# Reading a nanobody interface, mutant by mutant

The target is an alpha/beta hydrolase from Nocardia: MLALAAATSYTGADDRPDFAAPIYPPTWHEYRVPADAPPLFLCFAAEDPGDGVLEGNLALHRAWRAADAPVELHAYERGGHGFAERAMGLPCDTWMDRYLDWVRMHGF

The starting binder is a nanobody, numbered sequentially along its chain: EVQLVESGGGLVQPGGSLRLSCAASGVTSGIIAMGWFRQAPGKGREFVATHSFHSSYQRTNYADSVKGRFTISRDNAGNSVYLQMNSLRAEDTAVYYCLFVAIYRGGYMYAVPYWGQGTQVTVSS

Predicted starting complex, target first:
Amino acid sequence: MLALAAATSYTGADDRPDFAAPIYPPTWHEYRVPADAPPLFLCFAAEDPGDGVLEGNLALHRAWRAADAPVELHAYERGGHGFAERAMGLPCDTWMDRYLDWVRMHGF
Amino acid sequence: EVQLVESGGGLVQPGGSLRLSCAASGVTSGIIAMGWFRQAPGKGREFVATHSFHSSYQRTNYADSVKGRFTISRDNAGNSVYLQMNSLRAEDTAVYYCLFVAIYRGGYMYAVPYWGQGTQVTVSS
Repeated sequence: MLALAAATSYTGADDRPDFAAPIYPPTWHEYRVPADAPPLFLCFAAEDPGDGVLEGNLALHRAWRAADAPVELHAYERGGHGFAERAMGLPCDTWMDRYLDWVRMHGF
Repeated sequence: EVQLVESGGGLVQPGGSLRLSCAASGVTSGIIAMGWFRQAPGKGREFVATHSFHSSYQRTNYADSVKGRFTISRDNAGNSVYLQMNSLRAEDTAVYYCLFVAIYRGGYMYAVPYWGQGTQVTVSS
């Protein structure tokens, strides 16, 4: 349900997302990743104190890799939780540039 | 429902100029990036320009092939993005698509791209 809810965050005529881009999501579940899972973009700060953020994002990356599905991970050293909503003056400020590079790479 | 409407395309001679516009309807408040991509016949979709922003952070990127000739801009008060295209060349002929990226919160924060339907730019003598 939670994985499906994240997948339904995309809007448009498509009932299924072409890719998924959760941002420092807290996650507690093992995922069954189908062989045709959409490409996944993840970013988080390693110092994020949020329960399930560090370990959950690492687990998501491993699950996508184990299914041989496309996945990109950016683990910034610093930024805390919520760095995407404000200018931190840190390397994590460039997360949108990494996201757009990823979109370009896939040719979406 | 969010929809993007491009305008400003057309036929122009080499060396000419065009200004593309893209307006979002069904507006969301979480837009944090805008951009332009293009697709020539028989080719994949190619990056042209992007502008990312949130709070005081802003960054603009251009494809090397358009640097110095194209300028991306946006309407601070609305949900519109523009592409000023100067010194147009035959190789700029393509369908131009606008891109908006929104951030949503629904238990998780997540990024969602929205694409326009495209506007044709033809550069021909």

All structures here, and all verdicts on whether binding rises, falls or holds, are computed rather than measured.

## Mutant 1

If we introduce S52->Q/A111->W into the starting binder, our reference, should we expect improvement?

Result: No, expect a large decline. In the reference, S52 in CDR2 touches target M96 and hydrogen-bonds to D97, while A111 in CDR3 pairs its backbone with target A21 and rests against Y99. The mutant has no reliable modelled pose. Either larger side chain could be crowding the interface.

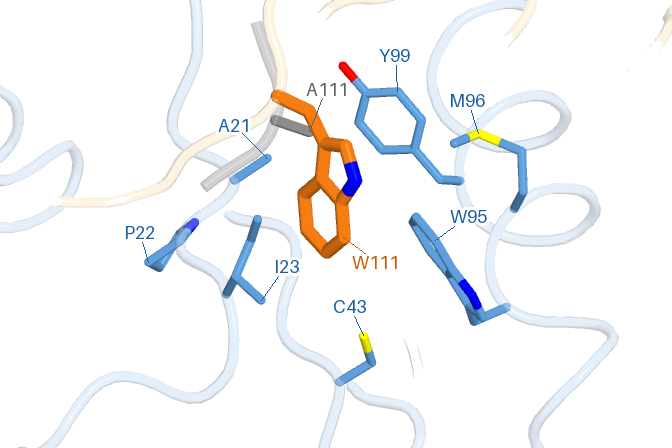
A111->W near target A21, I23, W95 and Y99, with the old side chain gray, the new one orange and target residues blue. Dashes in these pictures mark polar contacts in a single prediction; some don't hold up in repeat predictions, and the text doesn't count them.

## Mutant 2

Does H54->Y/M109->S cost us anything in binding?

Result: Yes, predicted binding falls. Y54 gains contacts with target R86 and the D93 backbone. S109 keeps the backbone bond to target I23 and hydrogen-bonds to Y24 and E85, but gives up methionine's packing against I23, A84 and E85. The new polar contacts may not repay that loss.

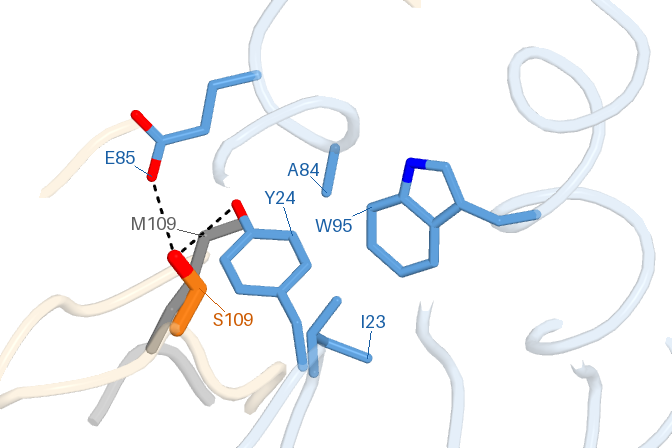
M109->S beside target I23, Y24, A84 and E85.

## Mutant 3

Is S55->G/Y108->S/A111->S/Y114->L harmful or helpful?

Result: Harmful, the prediction suggests. G55 no longer leans on target R86, and S108 trades ring packing on target P25 and P26 for a backbone contact at M1. S111 hydrogen-bonds to target Y99, but the backbone bonds from binder 111 and 109 disappear, suggesting that CDR3 shifts. Position 114 has no steady contact either way.

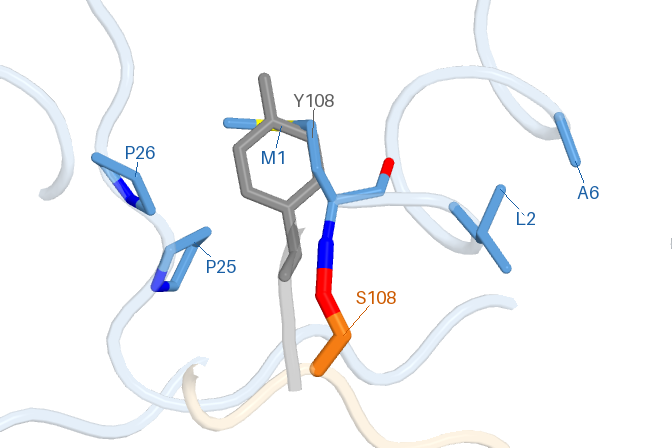
Y108->S near target M1, P25 and P26.

## Mutant 4

Rank S55->T/Y57->W/Y110->R/Y114->N against the reference: which binds more strongly?

Result: The reference is predicted to be far stronger. Its Y57 lies against target D93 and hydrogen-bonds to D97, using a hydroxyl that tryptophan lacks. That loss may matter, but the mutant cannot be placed with confidence, so the cause stays open.

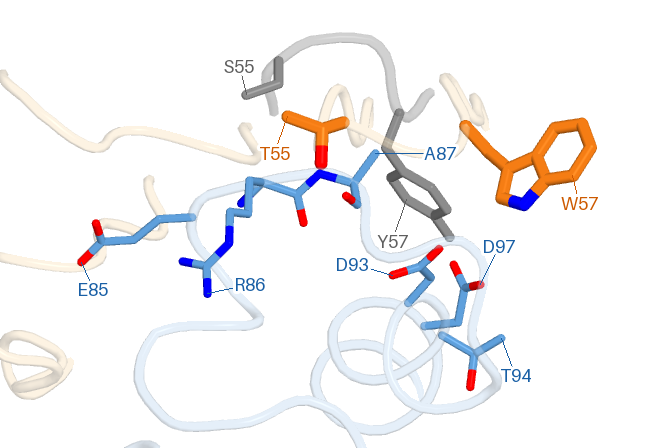
S55->T/Y57->W near target R86, D93 and D97.

## Mutant 5

Judge the A111->V mutant: does binding drop?

Result: No, predicted binding climbs, and this mutant becomes the reference. Valine keeps the backbone bond to target A21 and the contact with Y99, and also reaches I23 and W95. Its extra methyl groups probably fill hydrophobic space that alanine leaves empty.

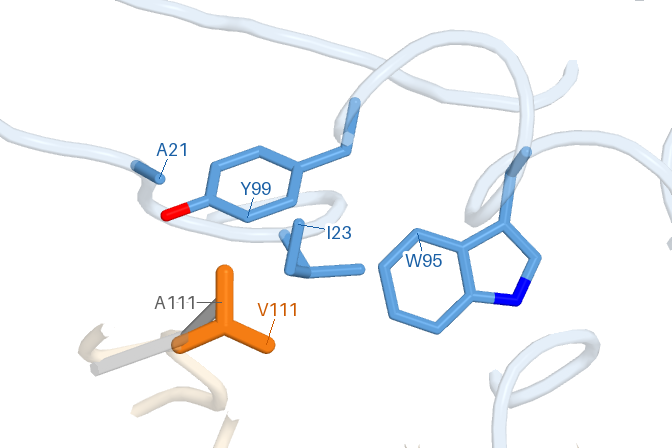
A111->V among target A21, I23, W95 and Y99.

## Mutant 6

If we introduce H54->A/Y110->M, should we expect the binder to improve?

Result: No, expect a decline. Binder H54, in CDR2, now hydrogen-bonds to the backbone of target A84, which alanine only grazes. M110 touches target A3 just as tyrosine does, so the missing histidine bond is the likelier cause.

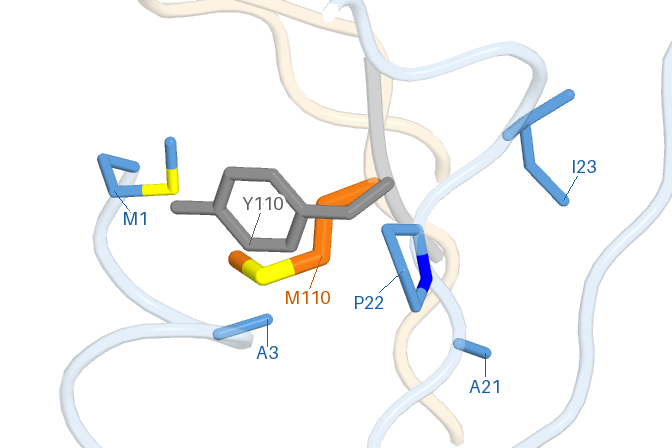
Y110->M near target A3, A21 and P22.

## Mutant 7

Does I32->Q/S56->I/G106->Y/Y110->H cost us any binding?

Result: Yes, a loss is predicted. I32 in CDR1 sits against target W95 and M96, whereas polar glutamine only brushes M96. I56 gains contact with target A87, and positions 106 and 110 contact much as before. Weaker hydrophobic packing is a possible cause, though no substitution is tested alone.

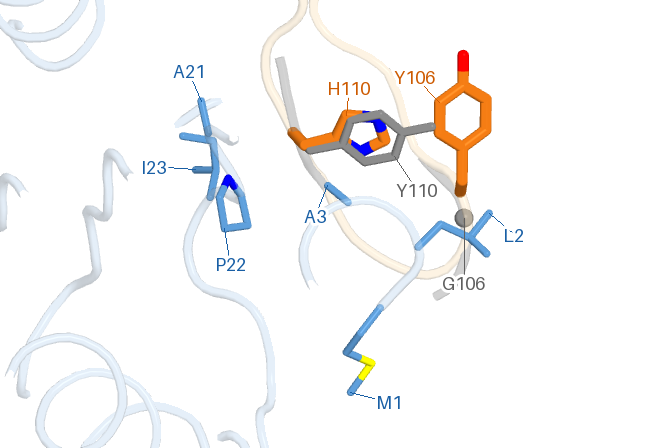
Y110->H/G106->Y near target L2 and A3.

## Mutant 8

Is S52->R/S55->Q/Y57->D/Y108->R harmful or helpful?

Result: Very harmful, by prediction. No dependable pose emerges. D57 would put a negative charge beside target D93 and D97, while R108 removes a ring nestled among target L2, L4, P22 and P25. Both look unfavorable, as does bulky arginine at 52.

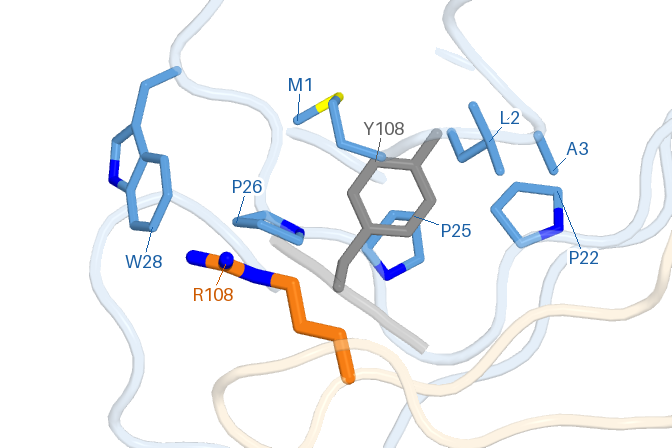
Y108->R near target L2, P22, P25 and P26.

## Mutant 9

Rank G106->F against the reference: which binds more strongly?

Result: Neither; their predicted binding looks equivalent, and the reference stays. Glycine and phenylalanine at this CDR3 position both merely skim target L2. The added ring apparently finds little to bury itself against.

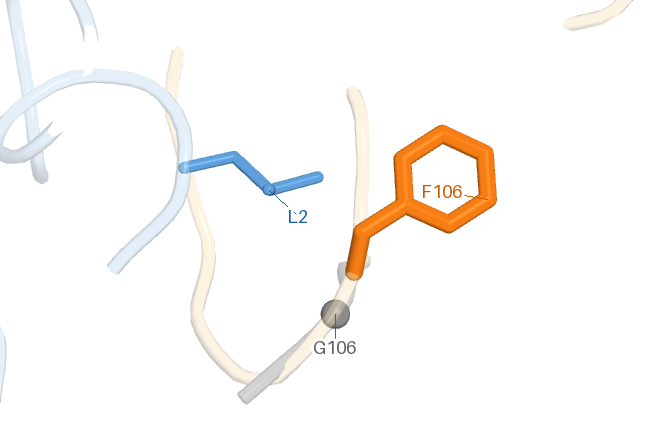
G106->F beside target L2.

## Mutant 10

Judge the S52->I/S55->G mutant: does binding drop?

Result: No, it climbs in the prediction, giving a new reference. I52 gives up serine's hydrogen bond to target D97 but packs along M96, D97 and L100, a largely hydrophobic stretch of helix. G55 loses contact with target R86 and bonds backbone to backbone with E85, perhaps helped by glycine's flexibility. The credit belongs to the pair.

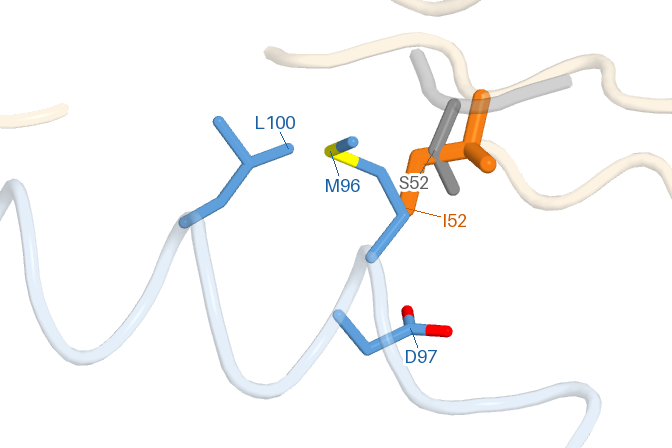
S52->I against target M96, D97 and L100.

## Mutant 11

If we introduce I52->Y/M109->F, should we expect improvement?

Result: No, expect a steep decline. Y52 hydrogen-bonds to target W95 but loses D97 and L100, and F109 stops packing against target I23. Binder H54 also lets go of target D93, and G55 of E85, suggesting that the larger residue at 52 displaces CDR2.

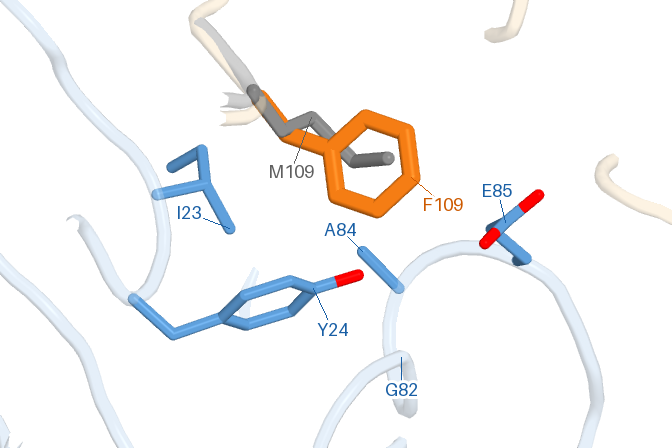
M109->F near target I23, Y24 and E85.

## Mutant 12

Does T50->S/G55->S/S56->V/L99->E cost us anything in binding?

Result: Yes, a heavy loss is predicted, with no trustworthy pose. Serine removes a methyl group from T50, which rests on target L100. Binder E99 brings a charge near that same leucine, which may be costly, but the four effects cannot be separated.

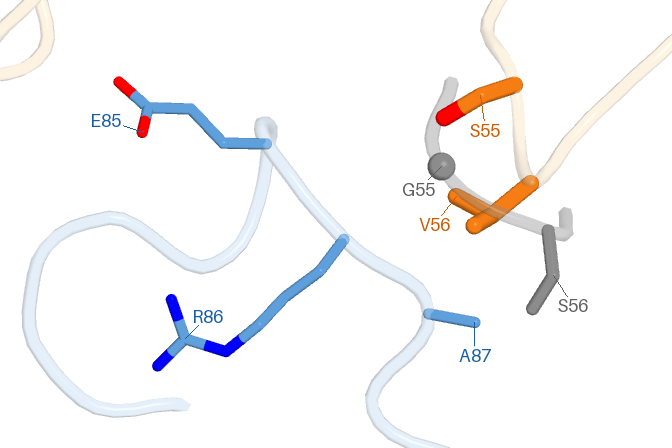
S56->V/G55->S beside target E85, R86 and A87.

## Mutant 13

Is V101->S/M109->L harmful or helpful?

Result: Harmful, as modelled. L109 preserves methionine's contacts. S101 in CDR3 gains a hydrogen bond to target Y99 but loses M96, while binder H54 loses its bonds to the target R86 and D93 backbones. The cost may lie in these indirect changes.

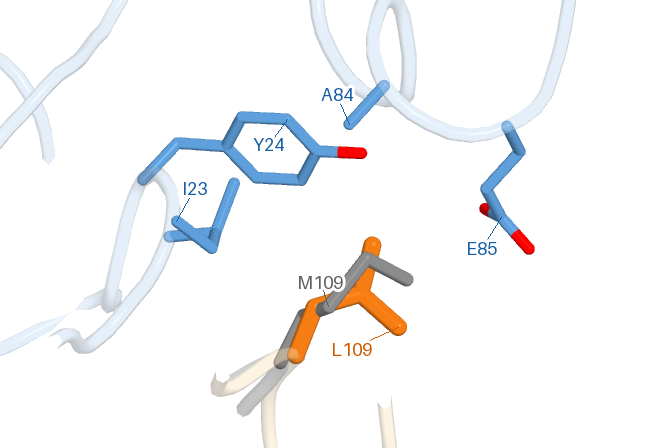
M109->L among target I23, Y24, A84 and E85.

## Mutant 14

Rank H54->S/S56->G/Y108->G/M109->Y against the reference: which binds more strongly?

Result: The reference, according to the prediction. G108 abandons tyrosine's packing on target L2, P22, P25 and P26. S54 keeps only the bond to target A84, losing R86 and D93. Y109 adds a hydrogen bond to target E85 but stops packing on I23. Removing the rings at 54 and 108 plausibly outweighs any gain.

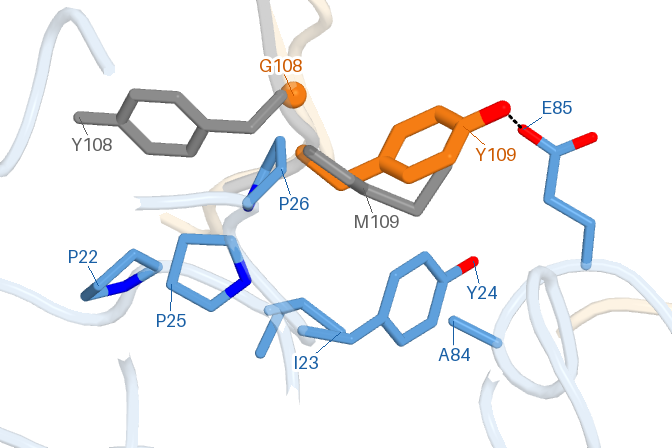
M109->Y/Y108->G near target P22, Y24, P25, P26 and E85.

## Mutant 15

Judge the Y57->S/R105->K/Y108->H/P113->L mutant: does binding drop?

Result: Yes, predicted binding drops. S57 loses tyrosine's hold on target A87, D93 and D97, K105 fails to keep the salt bridge to target E85, and H108 scarcely reaches the proline-rich patch. L113 adds contact with target V103, apparently too little to compensate.

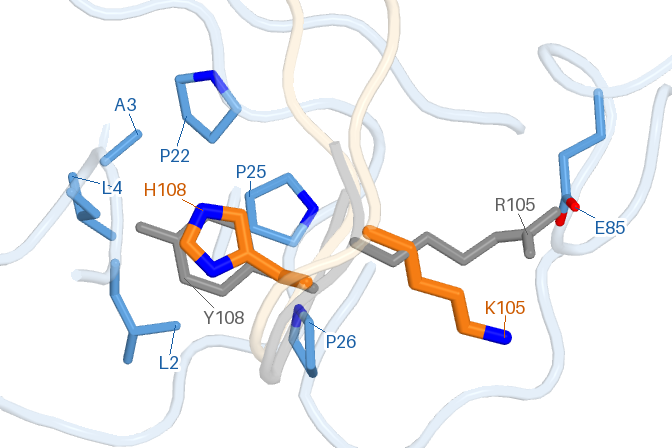
Y108->H/R105->K near target L2, P22, P25, P26 and E85.

## Mutant 16

If we introduce I32->A/V101->N/I103->L/M109->Y, should we expect the binder to improve?

Result: Yes, improvement is expected, and this mutant becomes the reference. L103 keeps target W95 and adds A84. Y109 retains methionine's contacts, reaches target A84 and hydrogen-bonds to E85, while N101 trades target M96 for a hydrogen bond to Y99.

A32 loses most of its contact and binder R105 loses its salt bridge, so neither interaction seems essential. Fuller packing around target A84 may explain the gain, but Y109 also appears in unsuccessful mutant 14 and cannot take sole credit.

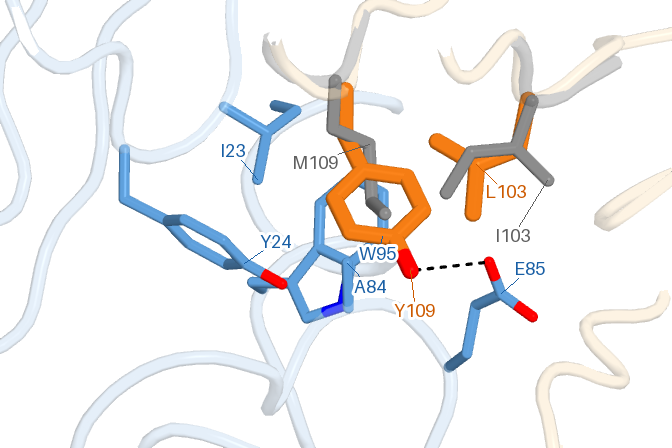
M109->Y/I103->L among target I23, Y24, A84, E85 and W95.

## What the predictions favor

The best design is mutant 16, which carries forward mutants 5 and 10 and is predicted to bind far better than the start: EVQLVESGGGLVQPGGSLRLSCAASGVTSGIAAMGWFRQAPGKGREFVATHIFHGSYQRTNYADSVKGRFTISRDNAGNSVYLQMNSLRAEDTAVYYCLFNALYRGGYYYVVPYWGQGTQVTVSS

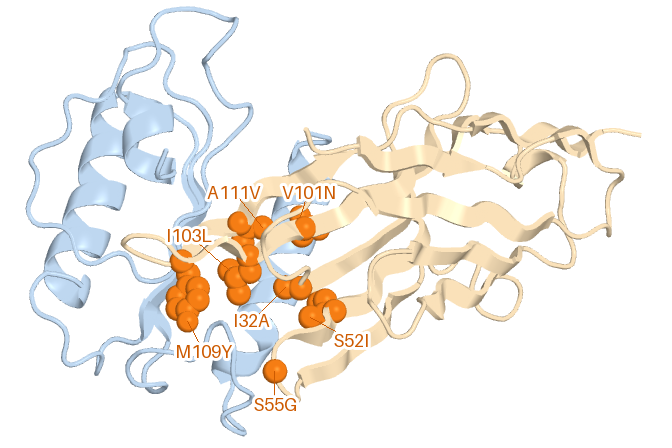
The final complex, with the target pale blue, the binder pale orange and side chains that differ from the start as orange spheres.

On the target helix spanning W95 to L100, the predictions favor medium-sized aliphatic side chains: binder I52, L103 and V111. Only valine at 111 shows its benefit in isolation. Framework residues F37, F47 and W115 extend the interface over target R104 and F108.

In the target's loops, they favor backbone pairing, from binder 109 and 111 to target I23 and A21, and from binder G55 to target E85. Position 109 suits a large side chain, with tyrosine offering both packing and a hydrogen bond.

They also favor keeping three binder rings: H54 for target backbone bonds, Y57 for target D93 and D97, and Y108 for the leucine and proline patch. Every mutant replacing one fares worse, although always alongside other substitutions.

With that same caveat, avoid long or aromatic residues at binder 52, tryptophan at 111, and acidic residues at 57 or 99. Extra bulk at 106 brings no predicted benefit, and a new hydrogen bond is no guarantee of a gain when it costs packing.